# Substitutions in a minibinder for a Halorubrum halobacterial output domain

The target is a halobacterial output domain-containing protein from an unclassified Halorubrum.

Target sequence: MTGSPDASERYDWDEVSPSVAVIETVASIDERSVTALPPLSRSVDPDALDELVRSGATTTAPTTAIDRIVVSFRYARYEVVVTGSGTVTVDEARA

Starting minibinder: MSALERFLRRIIEELRRRGLSEEETAREAERIYRLIRRLRRNARTRRIRVYYSLDGYGFSAYIELN

This is the structural model for those sequences.
Amino acid sequence: MTGSPDASERYDWDEVSPSVAVIETVASIDERSVTALPPLSRSVDPDALDELVRSGATTTAPTTAIDRIVVSFRYARYEVVVTGSGTVTVDEARA
Amino acid sequence: MSALERFLRRIIEELRRRGLSEEETAREAERIYRLIRRLRRNARTRRIRVYYSLDGYGFSAYIELN
Repeated sequence: MTGSPDASERYDWDEVSPSVAVIETVASIDERSVTALPPLSRSVDPDALDELVRSGATTTAPTTAIDRIVVSFRYARYEVVVTGSGTVTVDEARA
Repeated sequence: MSALERFLRRIIEELRRRGLSEEETAREAERIYRLIRRLRRNARTRRIRVYYSLDGYGFSAYIELN
């Protein structure tokens, strides 16, 4: 282990929702099936996460083309970080 | 002043500095406000952390929801 996160994936928010990306990234390192993971809504409202992460820089504000949202939360035994730029990172959480 | 009010005030001031109209600024602030409040509506966890950042070092605002 060299200090890297347990998983780090890059997504295009025009093609996949942030909430789906979180579930897929966690499932990729959690040996249990996707159906064994708790619902994401226990950790964060998935629709609000999607809306917030997808859009910081609205299309009506050309001077804000590099807006970023970063949301961090606990999901299952993991700490999850989601960025407006398309990154999902997952690490095992400690209390 | 509440943590959410401080978070939004910083964002509003920065959007104005960047040249957004009052209408654009108000719309963005209201959107962020509603989404931040929704993030934990049915959640059992606390400590959702949100950063709002423009151009990396140029501006950032942070809030932790409990």

Every structure and binding change described here is a computed prediction, with nothing measured at the bench.

## E28Q and D55N

The starting design is our first template, the best design so far, on which each mutant is built. Binder residues E28, in the second helix, and D55, in a loop, have no lasting contact with the target. Here E28Q with D55N lowers predicted binding.

Q28 brushes the target's T59 and I66, and N55 grazes its A65, I66 and D67. Two negative charges are gone, but such faint contacts don't explain the decline.

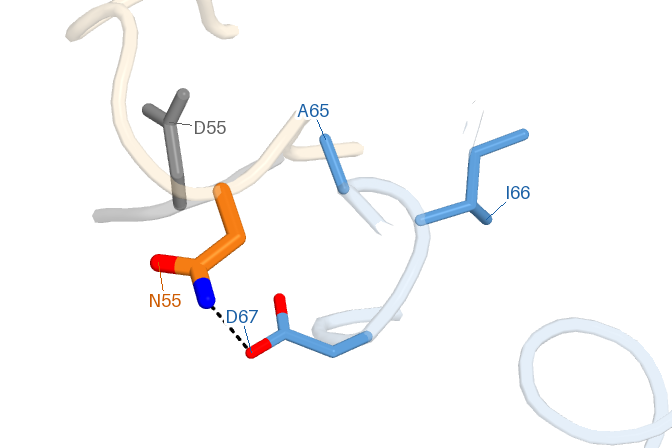
D55N beside target residues A65, I66 and D67, with the old side chain gray, the new one orange and the target's residues blue. Throughout, dashed lines are the polar contacts of just the one model drawn; some don't hold up in repeat predictions, and the text doesn't count them.

## L20M and L39F

The binder's loop residue L20 rests on the target's A61. L39, in the second helix, nestles among the target's V44, A48, L49 and L52 and makes a backbone hydrogen bond with its D45. Grafting L20M and L39F onto the template loosens its predicted grip.

M20 loses its contact. F39 keeps the hydrophobic neighbors and reaches the target's V71, but the backbone bond disappears, as does the salt bridge from binder R38 to D45. The ring may be pushing the helix out of place, though M20 could also contribute.

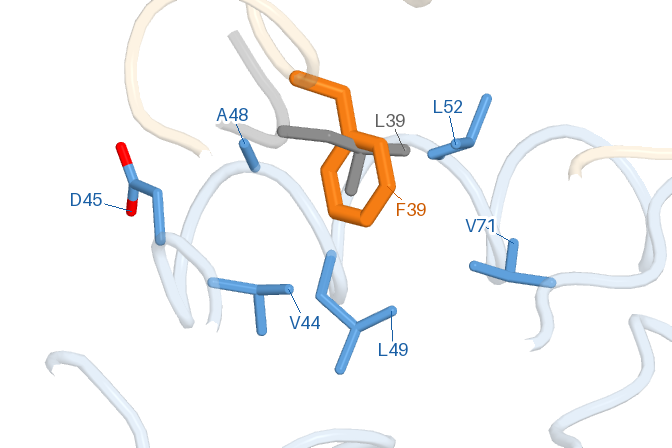
L39F among target residues V44, D45, A48, L49, L52 and V71.

## I48Y and Y51F

Both positions lie in the binder's first strand. I48 sits against the target's V44 and F73, while Y51 leans on its V70 and pairs with that residue's backbone. For this mutant, the modelled interface binds far worse.

F51 preserves the contacts of the tyrosine, but Y48 loses V44 and the binder settles in a different position. A bulky, polar-tipped ring at 48 seems the likelier culprit, although the missing hydroxyl at 51 may matter too.

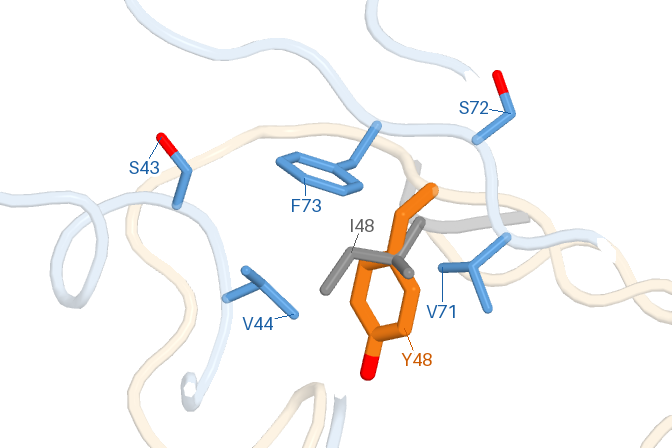
I48Y near target residues V44, V71 and F73.

## R38K and D55P

R38, in the binder's second helix, forms salt bridges with the target's D45 and E51 and touches its A48. Binder D55 has no regular partner. For the R38K and D55P mutant, predicted affinity rises relative to the template.

K38 lies against D45 and A48 without either salt bridge, and P55 just reaches the target's T64. Lysine keeps a positive charge near acidic residues, while proline may stiffen the loop, and either could account for the gain. This mutant becomes the template.

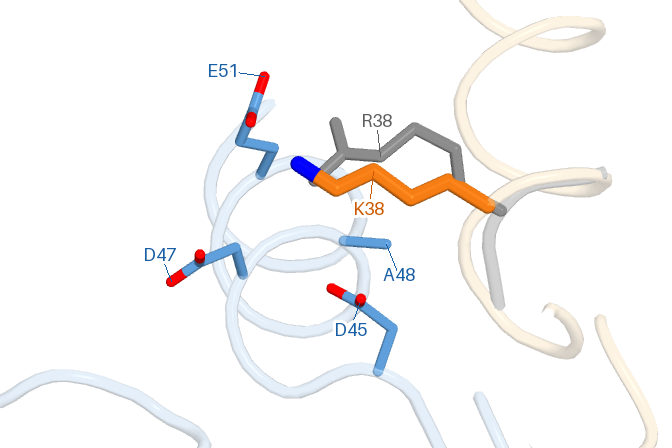
R38K with target residues D45, D47, A48 and E51.

## L35A and R49Q

The binder's helical L35 covers A48, E51 and L52 on a target helix. R49, in the binder's first strand, makes a backbone hydrogen bond with the target's S72. The L35A and R49Q mutant behaves as a weaker binder in the prediction.

Q49 keeps that bond and adds another to S72. A35, however, reaches only L52, and binder L39 loses its hold on the target's D45 and L52. Alanine probably leaves too little hydrophobic bulk between the helices, though losing the charge at 49 could also cost something.

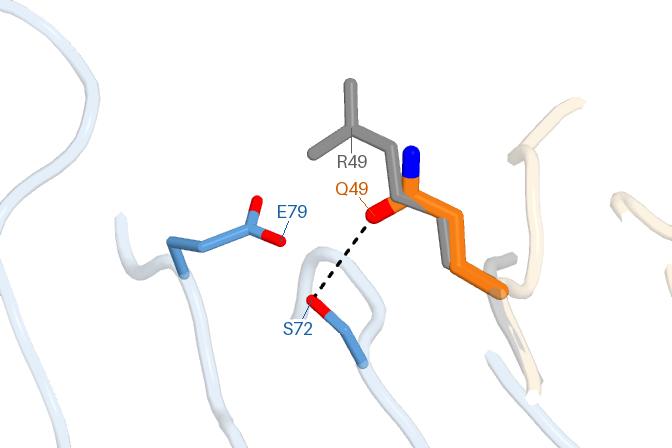
R49Q next to target residues S72 and E79.

## L35R and K38L

These substitutions swap hydrophobic and charged character along the binder's second helix, where L35 meets the target's A48, E51 and L52 and K38 meets its D45 and A48. The mutant is predicted to be affinity-reducing.

R35 gains a hydrogen bond to the target's S55 but leaves A48, and L38 only skims D45 and A48. The original arrangement plausibly suits this surface better, with leucine over the hydrophobic patch and a positive charge near the aspartate.

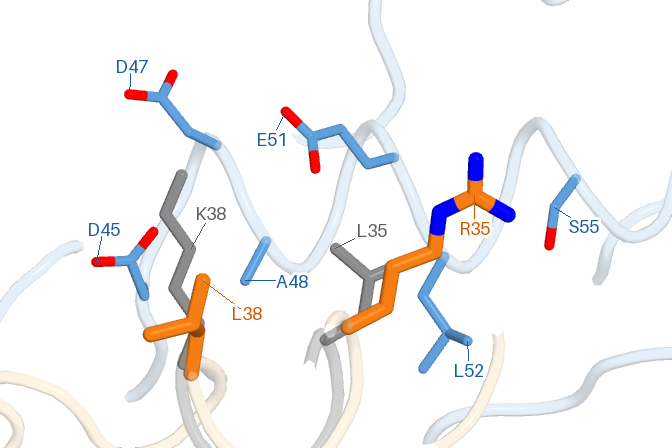
L35R and K38L facing target residues D45, A48, E51, L52 and S55.

## A43V and I48F

The binder's loop residue A43 touches the target's S43, and strand residue I48 contacts its V44 and F73. Here A43V with I48F lowers computed binding.

V43 makes only glancing contact. F48 keeps both partners and adds the target's V71, yet the binder shifts, and its L35 slips off the target's A48. Both mutants with a ring at 48 move the binder, which suggests that the space suits isoleucine better.

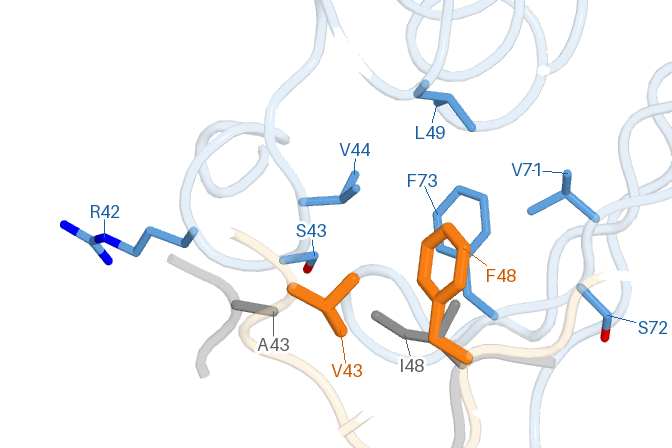
I48F and A43V with target residues S43, V44, V71 and F73.

## L39G and Y51K

Binder L39 fills the hydrophobic patch around the target's V44, A48, L49 and L52, and binder Y51 lies on its V70. Putting L39G and Y51K into the template greatly loosens its predicted grip.

The model finds no reliable placement for this mutant, so new contacts can't be read. Glycine would empty the patch and could destabilize the helix, while lysine would replace an aromatic face with a flexible, charged chain.

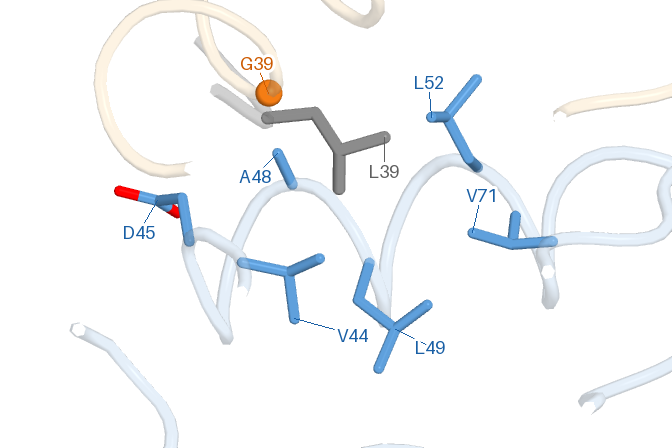
L39G, laid onto the template's pose, near target residues V44, A48, L49 and L52.

## R31P and L35I

In the binder's second helix, R31 hydrogen-bonds to the target's S55, one turn from where L35 meets its A48, E51 and L52. With R31P and L35I, the modelled interface binds worse.

I35 retains the partners of the leucine, while P31 loses the hydrogen bond. Binder L39 also parts from the target's V44. Proline tends to distort helices and β-branched isoleucine favors them less than leucine does, so both may disturb the fit.

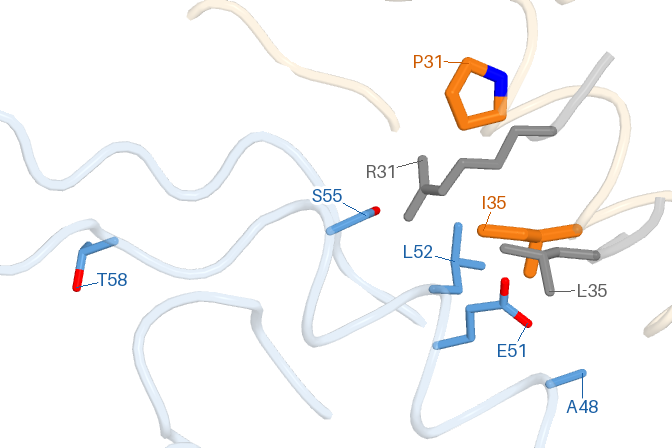
L35I and R31P opposite target residues A48, E51, L52 and S55.

## L54I and Y57I

L54, in the binder's first strand, lightly touches the target's R68, and Y57, in the following loop, lies against its P62. For this mutant, predicted affinity falls below the template's.

Neither isoleucine keeps a steady contact, and binder L20 loses its own contact with P62. Aromatic rings stack well against proline, so removing the tyrosine may release this edge of the interface, though the effect can't be separated from that of L54I.

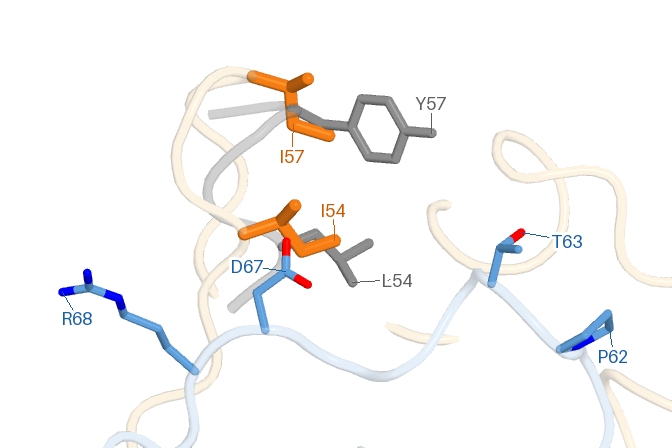
L54I and Y57I near target residues P62, T63, D67 and R68.

## R27Q and N42Q

The binder's helical R27 grazes the target's T60, and its loop residue N42 grazes the target's S41 and R42. The R27Q and N42Q mutant behaves much like the template in predicted binding.

Q27 loses its faint contact, and Q42 stays lightly against the same neighbors. These peripheral positions seem to tolerate a different polar side chain. With no clear gain, the template stays.

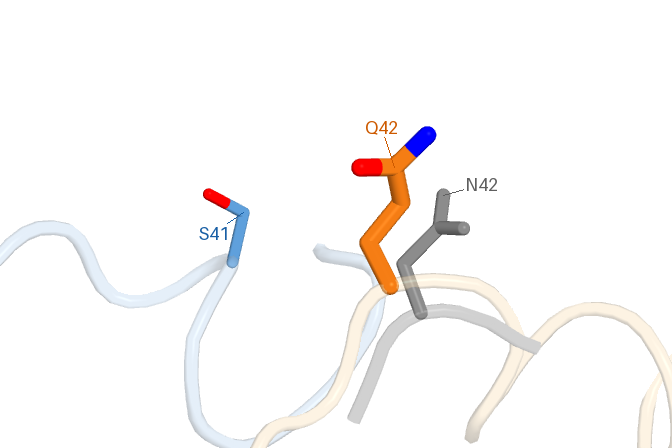
N42Q beside target residue S41.

## A29V and S53I

A29, in the binder's second helix, makes no lasting target contact. S53, in its first strand, forms a backbone hydrogen bond with the target's R68. This mutant comes out roughly affinity-neutral in the prediction.

V29 still has no partner, and I53 keeps the bond. Strand pairing uses main-chain atoms, which likely explains why a strand-friendly isoleucine can stand in for serine. Neither substitution is carried forward.

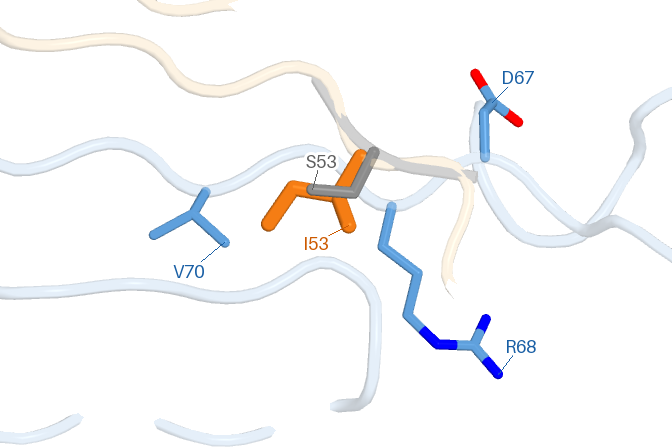
S53I alongside target residues D67, R68 and V70.

## R31N and L39I

Binder R31 hydrogen-bonds to the target's S55, and binder L39 occupies the hydrophobic patch while bonding to the backbone of the target's D45. Here R31N with L39I lowers predicted binding.

The shorter N31 hardly reaches S55. I39 keeps the target's V44 and A48 but loses L49, L52 and the backbone bond. Isoleucine is the same size as leucine and branches closer to the backbone, so shape appears to matter here as well as hydrophobicity.

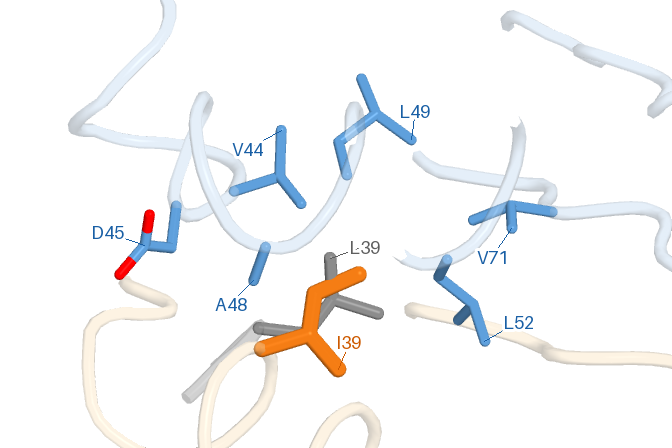
L39I among target residues V44, D45, A48, L49 and L52.

## L39Y and V50F

Binder L39 sits among the target's V44, A48, L49 and L52, while V50, in the binder's first strand, lightly contacts its V70 and V71. Adding L39Y and V50F to the template sharply weakens its computed grip.

No trustworthy bound arrangement emerges. The two large rings may crowd the same region, and the tyrosine hydroxyl would be poorly served among hydrophobic side chains.

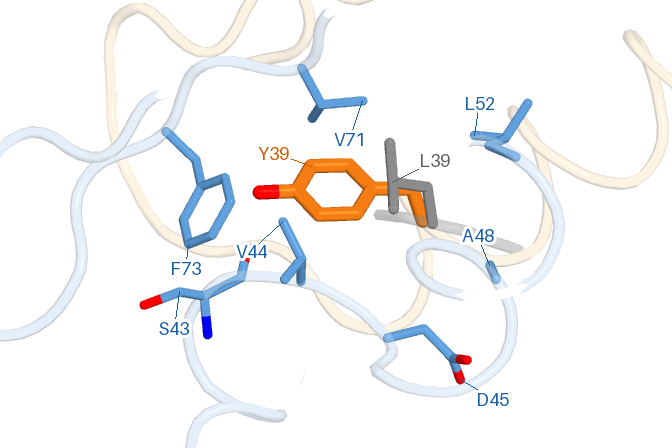
L39Y, laid onto the template's pose, near target residues V44, A48, L52, V71 and F73.

## R44W and L54V

The binder's loop residue R44 lies against the target's R42 and hydrogen-bonds to its backbone, bringing like charges together. Binder L54 skims the target's R68. For this mutant, the predicted interface binds worse.

W44 keeps the bond and the contact without the repulsion, so its contacts don't explain the decline. V54 loses R68, and binder L20 leaves the target's P62. The L54I mutant shows the same losses, hinting that a β-branched residue at 54 unsettles this edge.

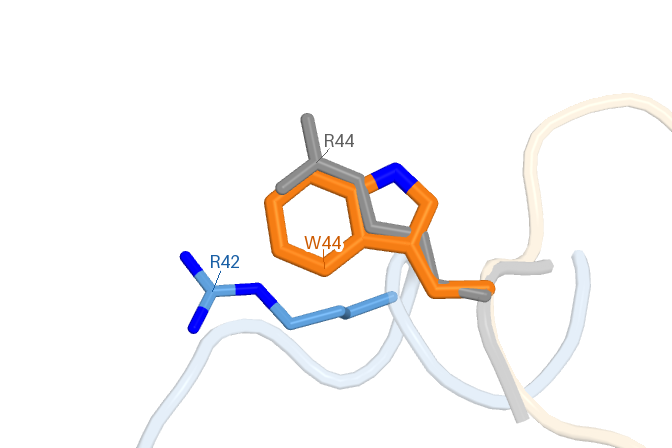
R44W against target residue R42.

## L20F and G56K

Both positions are in binder loops, where L20 rests on the target's P62 and G56 just brushes its T64. For the L20F and G56K mutant, predicted affinity rises above the template's.

Neither new side chain holds a steady target contact, and binder Y52 loses the target's I69, so the contacts don't account for the gain. An effect on the binder's own loop shapes is possible. This mutant becomes the template.

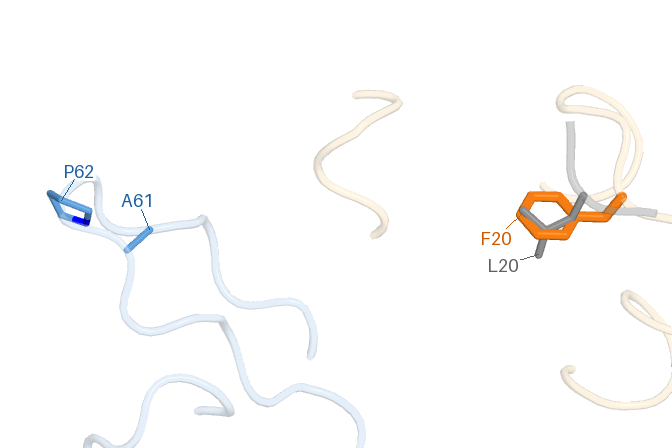
L20F near target residues A61 and P62.

## What this target wants from a binder

The best design carries L20F, R38K, D55P and G56K. It is predicted to bind far better than the starting design, with a confidently modelled interface.

Final minibinder: MSALERFLRRIIEELRRRGFSEEETAREAERIYRLIRKLRRNARTRRIRVYYSLPKYGFSAYIELN

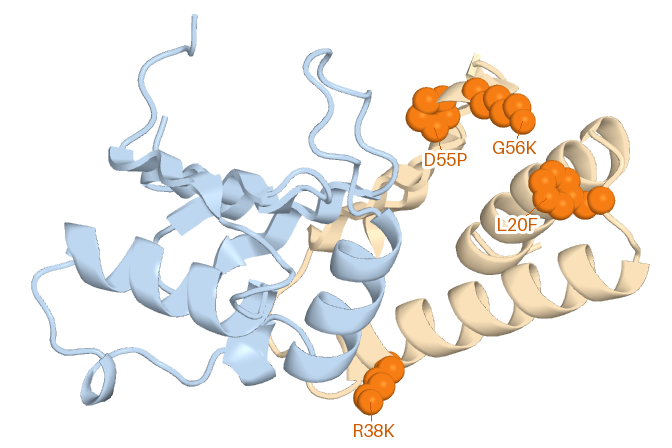
The final complex, with the target pale blue, the binder pale orange and the side chains that differ from the start as orange spheres.

Because the substitutions come in pairs, preferences at single positions remain inferences. The predictions favor a binder helix with leucines at 35 and 39, covering the hydrophobic patch around the target's A48 and L52. Positive residues border them: in the final design, binder R34 and R41 form salt bridges with the target's E51 and D45, K38 lies against D45, and R31 reaches the target's S55.

They also favor a binder strand whose positions 49, 51 and 53 pair with the backbone of the target's S72, V70 and R68. Isoleucine suits 48, against the target's V44, and tyrosine suits 51, over its V70. R49 adds a salt bridge to the target's E79, and P55 sits against its I66 and R68.

Binder positions 27, 29, 42 and 53 appear to leave some freedom. The predictions argue against replacing either central leucine, putting rings at 48 or β-branched residues at 54, and giving up R31, Y51 or Y57.